Student: The target is the microcompartment protein CcmL/EutN from Oceanotoga, possibly just one domain of it: MFKSIGIIETRSIAFGYEIADKLLKDYDVELLQCKTKCPGKFIIIICSDTQNVNDAIISIKRHKNLIGNLLISDAHQKLIDGLKNKFDTYKNGAIGIVESLDIVTGINSLNKILKNNNVNLLKLNPSIMIGGKCYFIINGDLSSVEQAIFGGIDKKRLQTSVIANPDTELISKL

The starting design is an 82-residue minibinder: GRAEELYEYLIYSLISYGVDADRARQGDEDIGYTHNQTLEEIREEALEVRDAVLEMIRETGDEEIYEEAKEEADRMIEEIFN

Structure prediction before any mutation:
Amino acid sequence: MFKSIGIIETRSIAFGYEIADKLLKDYDVELLQCKTKCPGKFIIIICSDTQNVNDAIISIKRHKNLIGNLLISDAHQKLIDGLKNKFDTYKNGAIGIVESLDIVTGINSLNKILKNNNVNLLKLNPSIMIGGKCYFIINGDLSSVEQAIFGGIDKKRLQTSVIANPDTELISKL
Amino acid sequence: GRAEELYEYLIYSLISYGVDADRARQGDEDIGYTHNQTLEEIREEALEVRDAVLEMIRETGDEEIYEEAKEEADRMIEEIFN
């Protein structure tokens, strides 16, 4: 069965840990991410079947410390794996680098890219220490990478780059 | 040093509040994102963080970075919430 993910942002770290614990106890969900985000915010990402993720999100929708939430139905398996720090290996071709001002925009864009294009996922950092930016690196033949980045996503809050033939030393540092 | 790091933290914090404010105004309904905070709630948080971080910068003794941070933070707050 396809898995769905829920992304939950809270304005309180203490509340974030409390909610994460409650969701794990009340629902059969896997916790993919549970971390702080600058400034003083907290990110929770859960994974399960769509109904269970949706029920979990509904259970918290009235909390005063909730910034917002997103349900991604039938998330691409490479996205789920990437959130568990499991990635594809570079073999050849181009790379695309996508940087997002926030985790919600970044993860949603990555899911659309993976679902609509034949590309590999080499890296995903859902929230860097400073600023809470999200970035990811995709790989495939040049036409696929270009279509993914220029043809398939809304660039609002994004910065992107395509490297057609990346230097092998650059690849070795990914 | 520490003053520059705090300045960077302040700027990125305000960028984050800018995203929140944009969503409070217009949402991200195309992707199904549900936003819970009002603009006023976001503004209050942003002002609290600005004040706290500026005080931390002042405590470093770096008056040049403090004045730059204050000017830029005030400009960003006006731009975000005007």
């Amino acid at each position: 069965m396809f898995k769905s993910i829920g992304i939950i942002e809270t304005r309180s770290i203490a509340f974030g840990y409390e909610i994460a614990d409650k969701l794990l106890k009340d629902y059969d969900v896997e916790l993919l991410q549970c971390k702080t985000k600058c400034p003083g915010k907290f990110i929770i990402i859960i994974c399960s079947d769509t109904q269970n993720v949706n029920d979990a999100i509904i259970s918290i929708k009235r909390h005063k410390n909730l910034i917002g939430n997103l349900l991604i139905s039938d998330a691409h398996q490479k996205l789920i794996d990437g959130l568990k720090n499991k990635f594809d290996t570079y073999k050849n071709g181009a790379i695309g680098i996508v940087e997002s001002l926030d985790i919600v925009t970044g993860i949603n864009s990555l899911n659309k890219i993976l679902k609509n294009n034949n590309v590999n996922l080499l890296k995903l950092n859902p929230s860097i220490m400073i600023g809470g930016k999200c970035y990811f690196i995709i790989n495939g033949d040049l036409s696929s990478v270009e279509q993914a980045i220029f043809g398939g996503i809304d660039k609002k809050r994004l910065q992107t780059s395509v490297i057609a033939n990346p230097d092998t030393e650059l690849i070795s540092k990914l | 040093g520490r003053a520059e790091e705090l300045y960077e933290y302040l700027i990125y914090s305000l960028i984050s509040y800018g995203v929140d404010a944009d969503r409070a105004r217009q949402g991200d309904e195309d992707i199904g994102y549900t936003h819970n905070q009002t603009l006023e709630e976001i503004r209050e948080e942003a002002l609290e963080v600005r004040d706290a971080v500026l005080e931390m910068i002042r405590e470093t003794g770096d008056e040049e970075i403090y004045e730059e941070a204050k000017e830029e933070a005030d400009r960003m707050i006006e731009e975000i919430f005007n």

Where do they meet?

Tutor: The binder's first helix lies across target Cys38, Pro39, Lys41, Leu101 and Gly131, with salt bridges to target Lys41, Asp102, Lys156 and Arg157. The following loop pairs with the target strand at Ile67 to Asn69, and the second helix reaches target Arg11. All structures and outcomes here are model predictions, so experiments could show different effects.

Student: The first trial is Y17R+V19N+Y33D+Q37G, spread over the first helix and the loop. What happens?

Tutor: The modelled interface deteriorates sharply, and the binder cannot be placed reliably. In the starting design, its Tyr17 touches target Pro39, Val19 touches target Leu101, Tyr33 covers target Val104 and Gln37 meets target Ile67. Losing so much packing is a plausible cause, but no single mutation can be blamed.

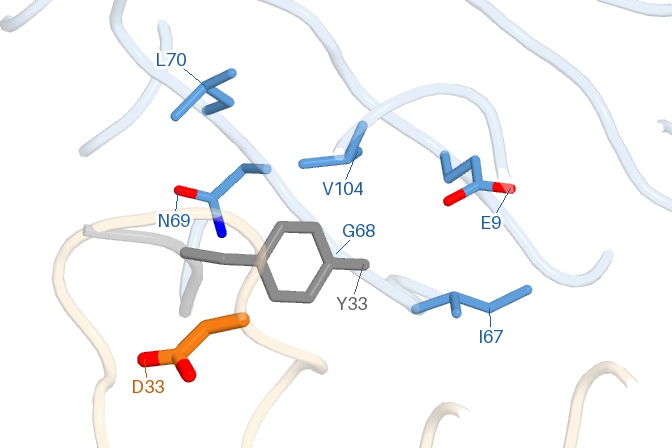
Y33D is shown with the old side chain in gray, the new one in orange and target residues, including Glu9, Asn69 and Val104, in blue. Throughout, dashed lines are the polar contacts of just the one model drawn; the description keeps to bonds found in a majority of the models.

Student: What about H35G, in the loop?

Tutor: The prediction is essentially unchanged. Binder His35 only grazes target Ile67 and Gly68, as does glycine, so the ring seems to contribute little. The starting design remains the current lead.

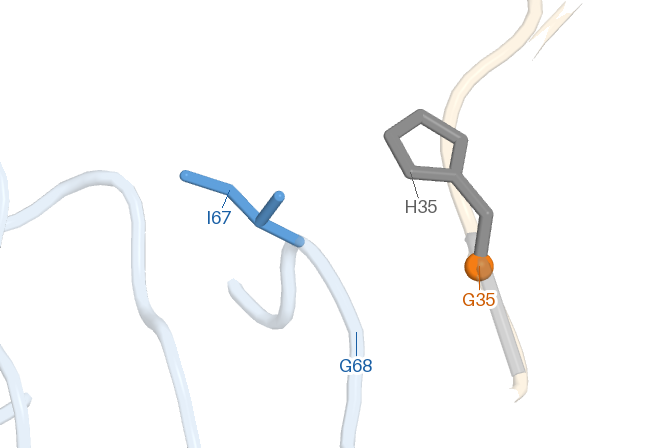
H35G is shown beside target Ile67 and Gly68.

Student: And I31V, earlier in that loop?

Tutor: It is disfavored by the calculation. Binder Ile31 rests against Asn108 on a target helix, while the valine variant has no dependable placement. Being a carbon shorter, valine may fall short of that surface.

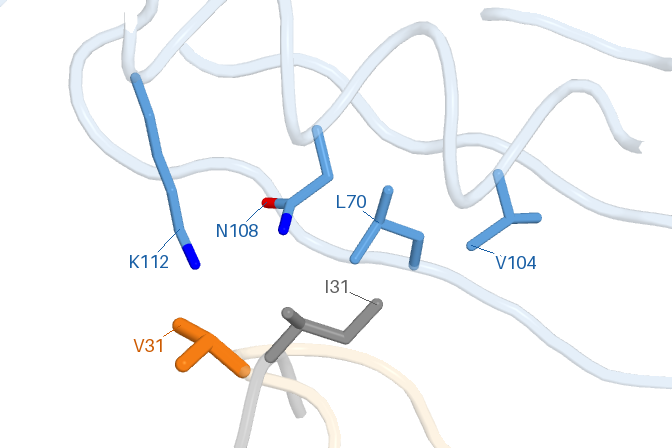
I31V is shown with target Leu70, Val104, Asn108 and Lys112.

Student: How does Y33F fare in the loop?

Tutor: We expect a weaker binder. Its Tyr33 lies against target Gly68, Asn69 and Val104 and hydrogen-bonds to target Glu9. Phenylalanine lacks the hydroxyl for that bond, which suggests the bond matters, though the variant's placement is too uncertain to confirm it.

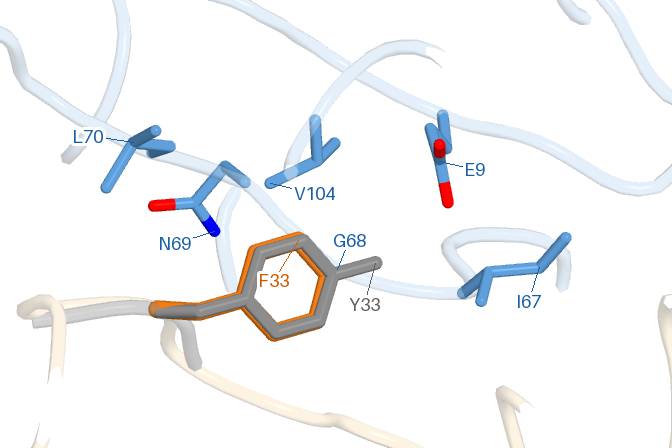
Y33F is shown with target Glu9, Gly68, Asn69 and Val104.

Student: What if the same position takes Y33N?

Tutor: That is strongly disfavored, again with no trustworthy binding arrangement. Asparagine can hydrogen-bond, but it is short and has no ring. The site appears to need both tyrosine's broad face and its reach toward target Glu9.

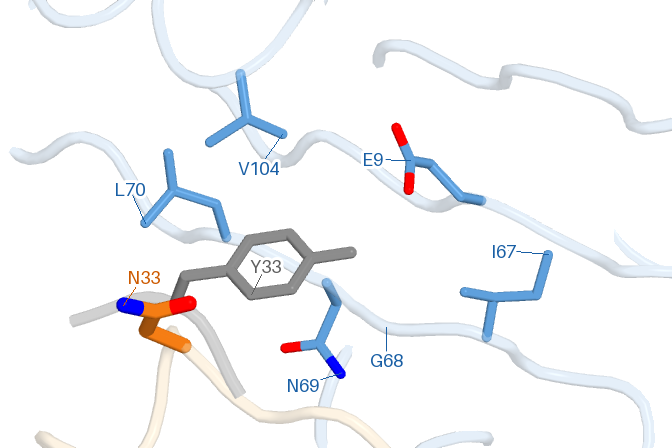
Y33N is shown with target Glu9, Gly68, Asn69 and Val104.

Student: Further along the loop, what does Q37L do?

Tutor: The modelled interface improves, making this the current lead. Binder Gln37 touches target Ile67; leucine keeps that contact and adds target Arg11. A nonpolar side chain probably suits isoleucine and the hydrocarbon stretch of arginine. Binder Val49 also settles against target Pro39.

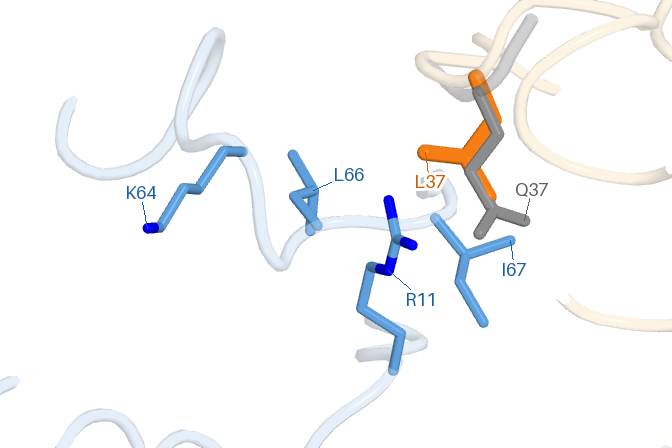
Q37L is shown near target Arg11, Leu66 and Ile67.

Student: And N36Y, next door?

Tutor: This is expected to be a stronger binder, so the current lead now carries Q37L+N36Y. Binder Asn36 hydrogen-bonds to the backbone of target His63 and Leu66. Tyrosine gives up those bonds but keeps the backbone pairing with target Ile67, extends its packing to target Arg62 and Gly68, and hydrogen-bonds to target Arg62 and Asn69. Wider coverage of the strand may explain the gain.

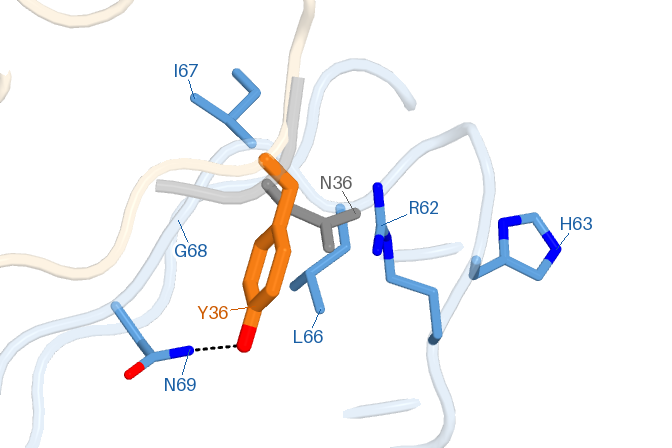
N36Y is shown with target Arg62, Leu66, Ile67, Gly68 and Asn69.

Student: What comes of G18A+I31L+H35M+M56R, across both helices and the loop?

Tutor: The calculation favors it, and all four mutations join the current lead. Binder Leu31 keeps the contact with target Asn108 and adds target Leu70, while Met35 sits against target Ile67, which histidine only brushed. Binder positions 18 and 56 make no lasting target contact before or after, and Tyr36 loses its backbone bond to target Arg62. Better nonpolar packing is a reasonable guess, but the credit belongs to the set.

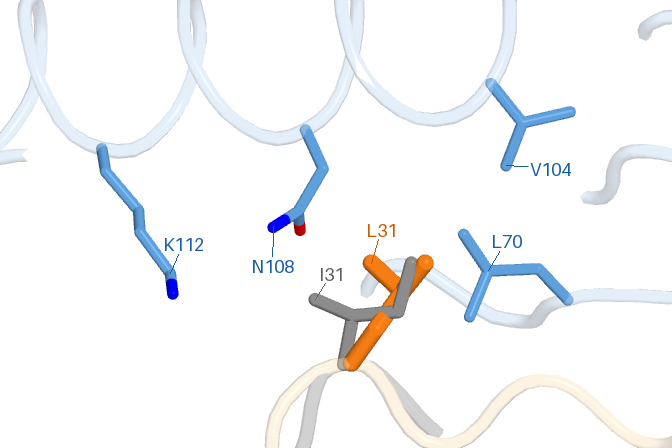
I31L is shown with target Leu70, Val104 and Asn108.

Student: How about Y12I+Y17I+Y33N+E45D, also in both helices and the loop?

Tutor: It is expected to be a much weaker binder. Its Ile12 loses target Lys133, Ile17 lets go of target Pro39 and Lys41, and Asn33 retains only target Val104. Binder Asp45 preserves the salt bridge to target Arg11, but those to target Lys156 and Asp102 disappear. Y33N is already damaging alone in the starting design, so it probably contributes.

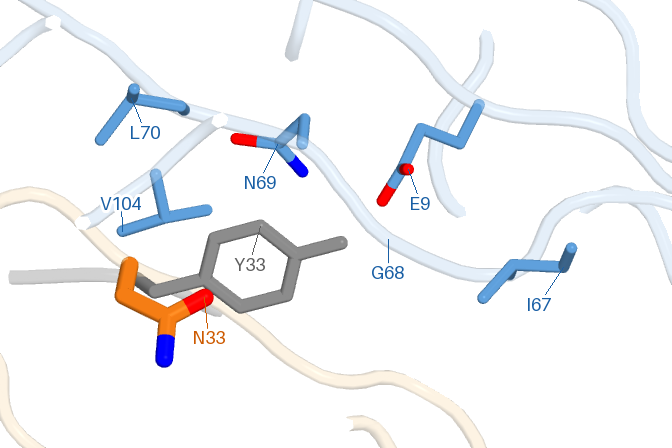
Y33N is shown with target Glu9, Gly68, Asn69 and Val104.

Student: What does V49E do in the second helix?

Tutor: The modelled interface deteriorates. Binder Val49 leans on target Pro39, whereas glutamate hardly reaches it, and binder Arg23 loses a salt bridge with target Glu9. Proline's nonpolar ring is likely a poor neighbor for a carboxylate.

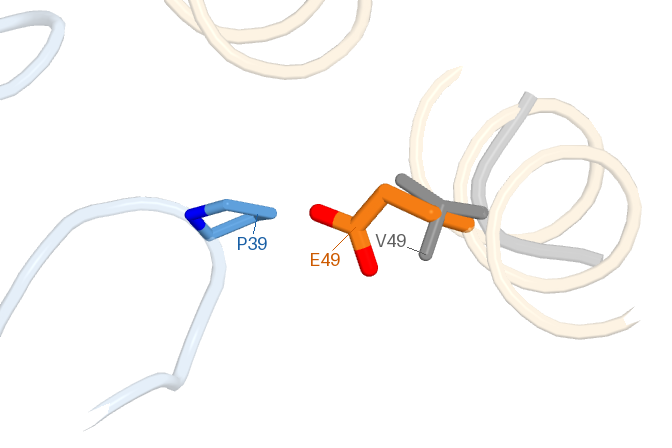
V49E is shown beside target Pro39.

Student: And Y12F, in the first helix?

Tutor: The calculation has no real preference, so the current lead keeps Tyr12. Phenylalanine still covers target Ile130 and Gly131 but loses target Lys133. Elsewhere, binder Ile15 leaves target Leu101, and binder Tyr36 regains its bond to target Arg62. The hydroxyl at position 12 looks dispensable.

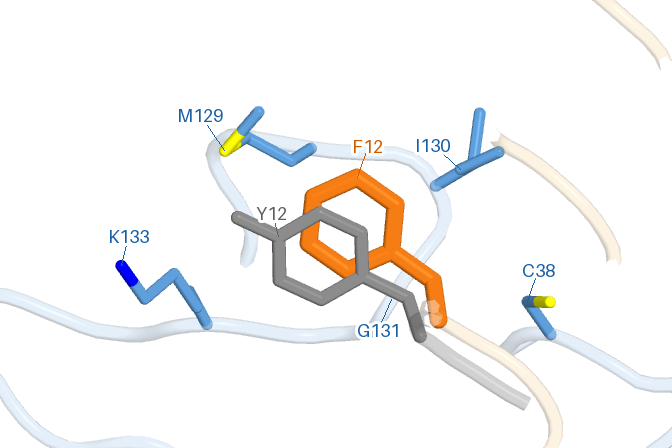
Y12F is shown with target Ile130, Gly131 and Lys133.

Student: What happens with Y12K+D22Q+G32I+T34L, in the first helix and loop?

Tutor: The calculation disfavors it heavily. Binder Lys12 hydrogen-bonds to the backbone of target Ile130 but packs only against target Gly131. Neutral Gln22 loses aspartate's salt bridges to target Lys156 and Arg157. Binder Ile32 and Leu34 add no contacts, though the backbone bond to target Asn69 survives. Lost charge pairing and ring packing could both matter, and this trial cannot separate them.

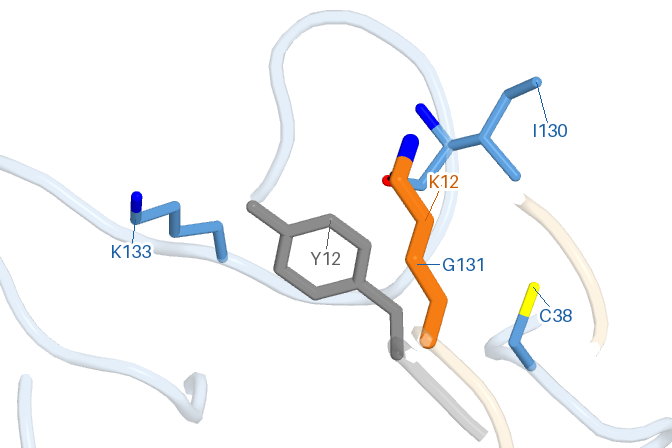
Y12K is shown with target Ile130, Gly131 and Lys133.

Student: Back in the loop, what about L37Y?

Tutor: A weaker binder is predicted. Like leucine, tyrosine touches target Arg11 and Ile67, and it even adds a backbone hydrogen bond to the latter. The contacts don't explain the decline.

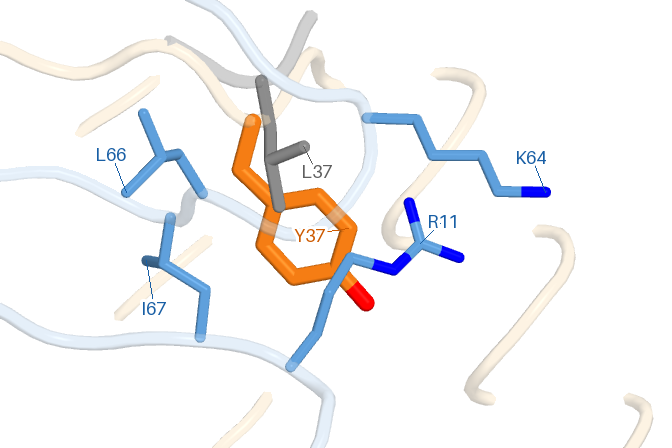
L37Y is shown near target Arg11, Leu66 and Ile67.

Student: How does S13W fare in the first helix?

Tutor: It is disfavored. Binder Ser13 sits against target Pro39, and tryptophan extends that contact to target Gly40. However, binder Tyr9 loses target Cys38 and Pro39, and binder Ser16 loses its hydrogen bond to target Lys41, whose positive charge is now near binder Arg23. The bulky ring seems to push its neighbors out of position.

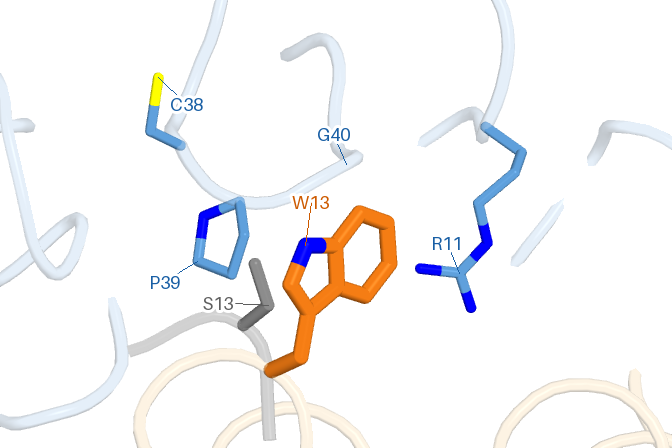
S13W is shown with target Cys38, Pro39 and Gly40.

Student: What is the effect of Y36T in the loop?

Tutor: The modelled interface deteriorates. Threonine keeps the strand pairing and hydrogen-bonds to the backbone of target Leu66 and Ile67. It loses tyrosine's packing against target Ile67 and Gly68 and its bond to target Asn69. As with asparagine, polar bonds from a small side chain apparently cannot replace the ring.

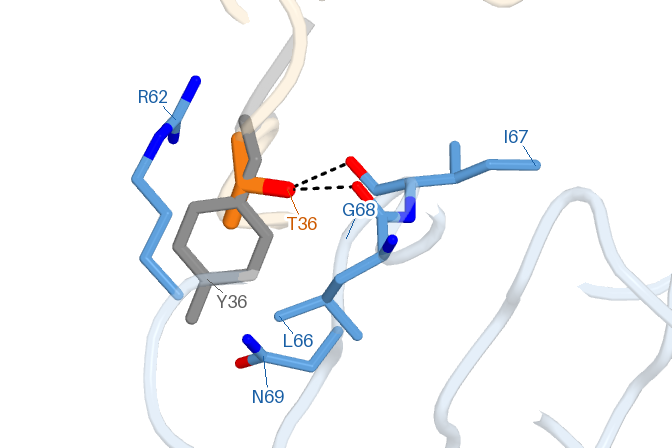
Y36T is shown with target Arg62, Leu66, Ile67, Gly68 and Asn69.

Student: And Y12E+R23Y+T34I+Y36N, in the first helix and loop?

Tutor: Predicted binding is far weaker. Binder Glu12 retains only target Gly131. Binder Tyr23 trades salt bridges with target Glu9 and Asp102 for hydrogen bonds, though it removes a like-charge pairing with target Arg157. Binder Ile34 keeps its backbone bond, while Asn36 loses target Gly68 and Asn69. Undoing the earlier N36Y gain probably hurts, but the individual shares are unknown.

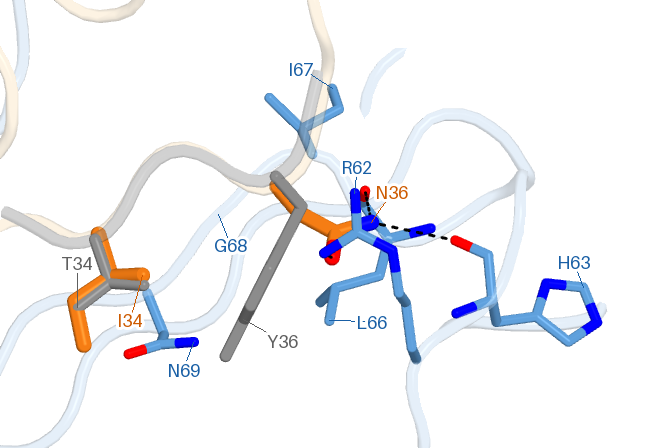
Y36N and T34I are shown with target Leu66, Ile67, Gly68 and Asn69.

Student: What does E8R do, early in the first helix?

Tutor: The modelled interface is about as good as before, and the mutation is not kept. Neither side chain holds a target contact, which may be why reversing the charge matters so little.

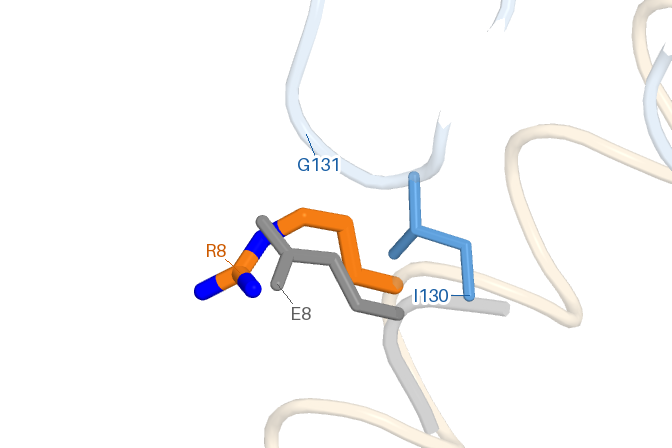
E8R is shown with target Ile130 and Gly131.

Student: How about Y36F in the loop?

Tutor: It comes out roughly level, leaving Tyr36 in the current lead. Phenylalanine loses the hydrogen bond to target Asn69 but keeps the backbone pairing and the packing along target Leu66, Ile67 and Gly68. The ring seems to do the work here, whereas binder Tyr33 appears to need its hydroxyl too.

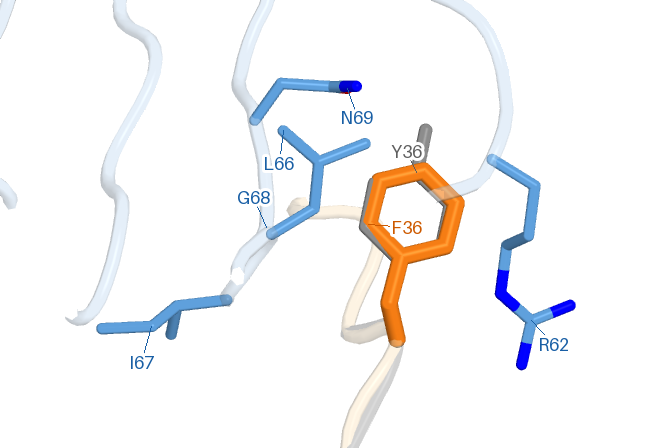
Y36F is shown with target Leu66, Ile67, Gly68 and Asn69.

Student: Which design is best overall?

Tutor: The one carrying G18A+I31L+H35M+N36Y+Q37L+M56R, which has a confidently modelled interface and is expected to be a much stronger binder than the start: GRAEELYEYLIYSLISYAVDADRARQGDEDLGYTMYLTLEEIREEALEVRDAVLERIRETGDEEIYEEAKEEADRMIEEIFN

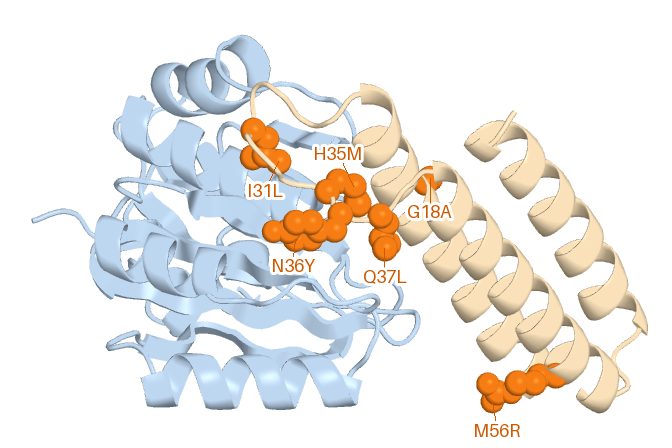
The final complex is shown with the target in pale blue, the binder in pale orange and side chains that differ from the start as orange spheres.

Student: So what does this target want from a binder?

Tutor: The predictions favor a loop that pairs its backbone with target Ile67 and Asn69 and covers that strand with side chains. On the binder, that means tyrosine at 33 to reach target Glu9, an aromatic ring at 36 and leucine at 37. Leu31 and Met35 fit too, though their support comes from a combined trial.

Around target Pro39, the calculation prefers a small residue at binder position 13 and nonpolar valine at 49, while either tyrosine or phenylalanine serves at 12. The best design also keeps Tyr9 and Tyr17 against that proline, and its charge pairs: binder Asp20 with target Lys41, Asp22 with target Lys156 and Arg157, Arg23 with target Glu9 and Asp102, and Glu45 with target Arg11. None of those is tested alone.

The predictions argue against shortening binder position 31, replacing Tyr33, small polar residues at 36, bulky rings at 13 or 37, and a negative charge at 49.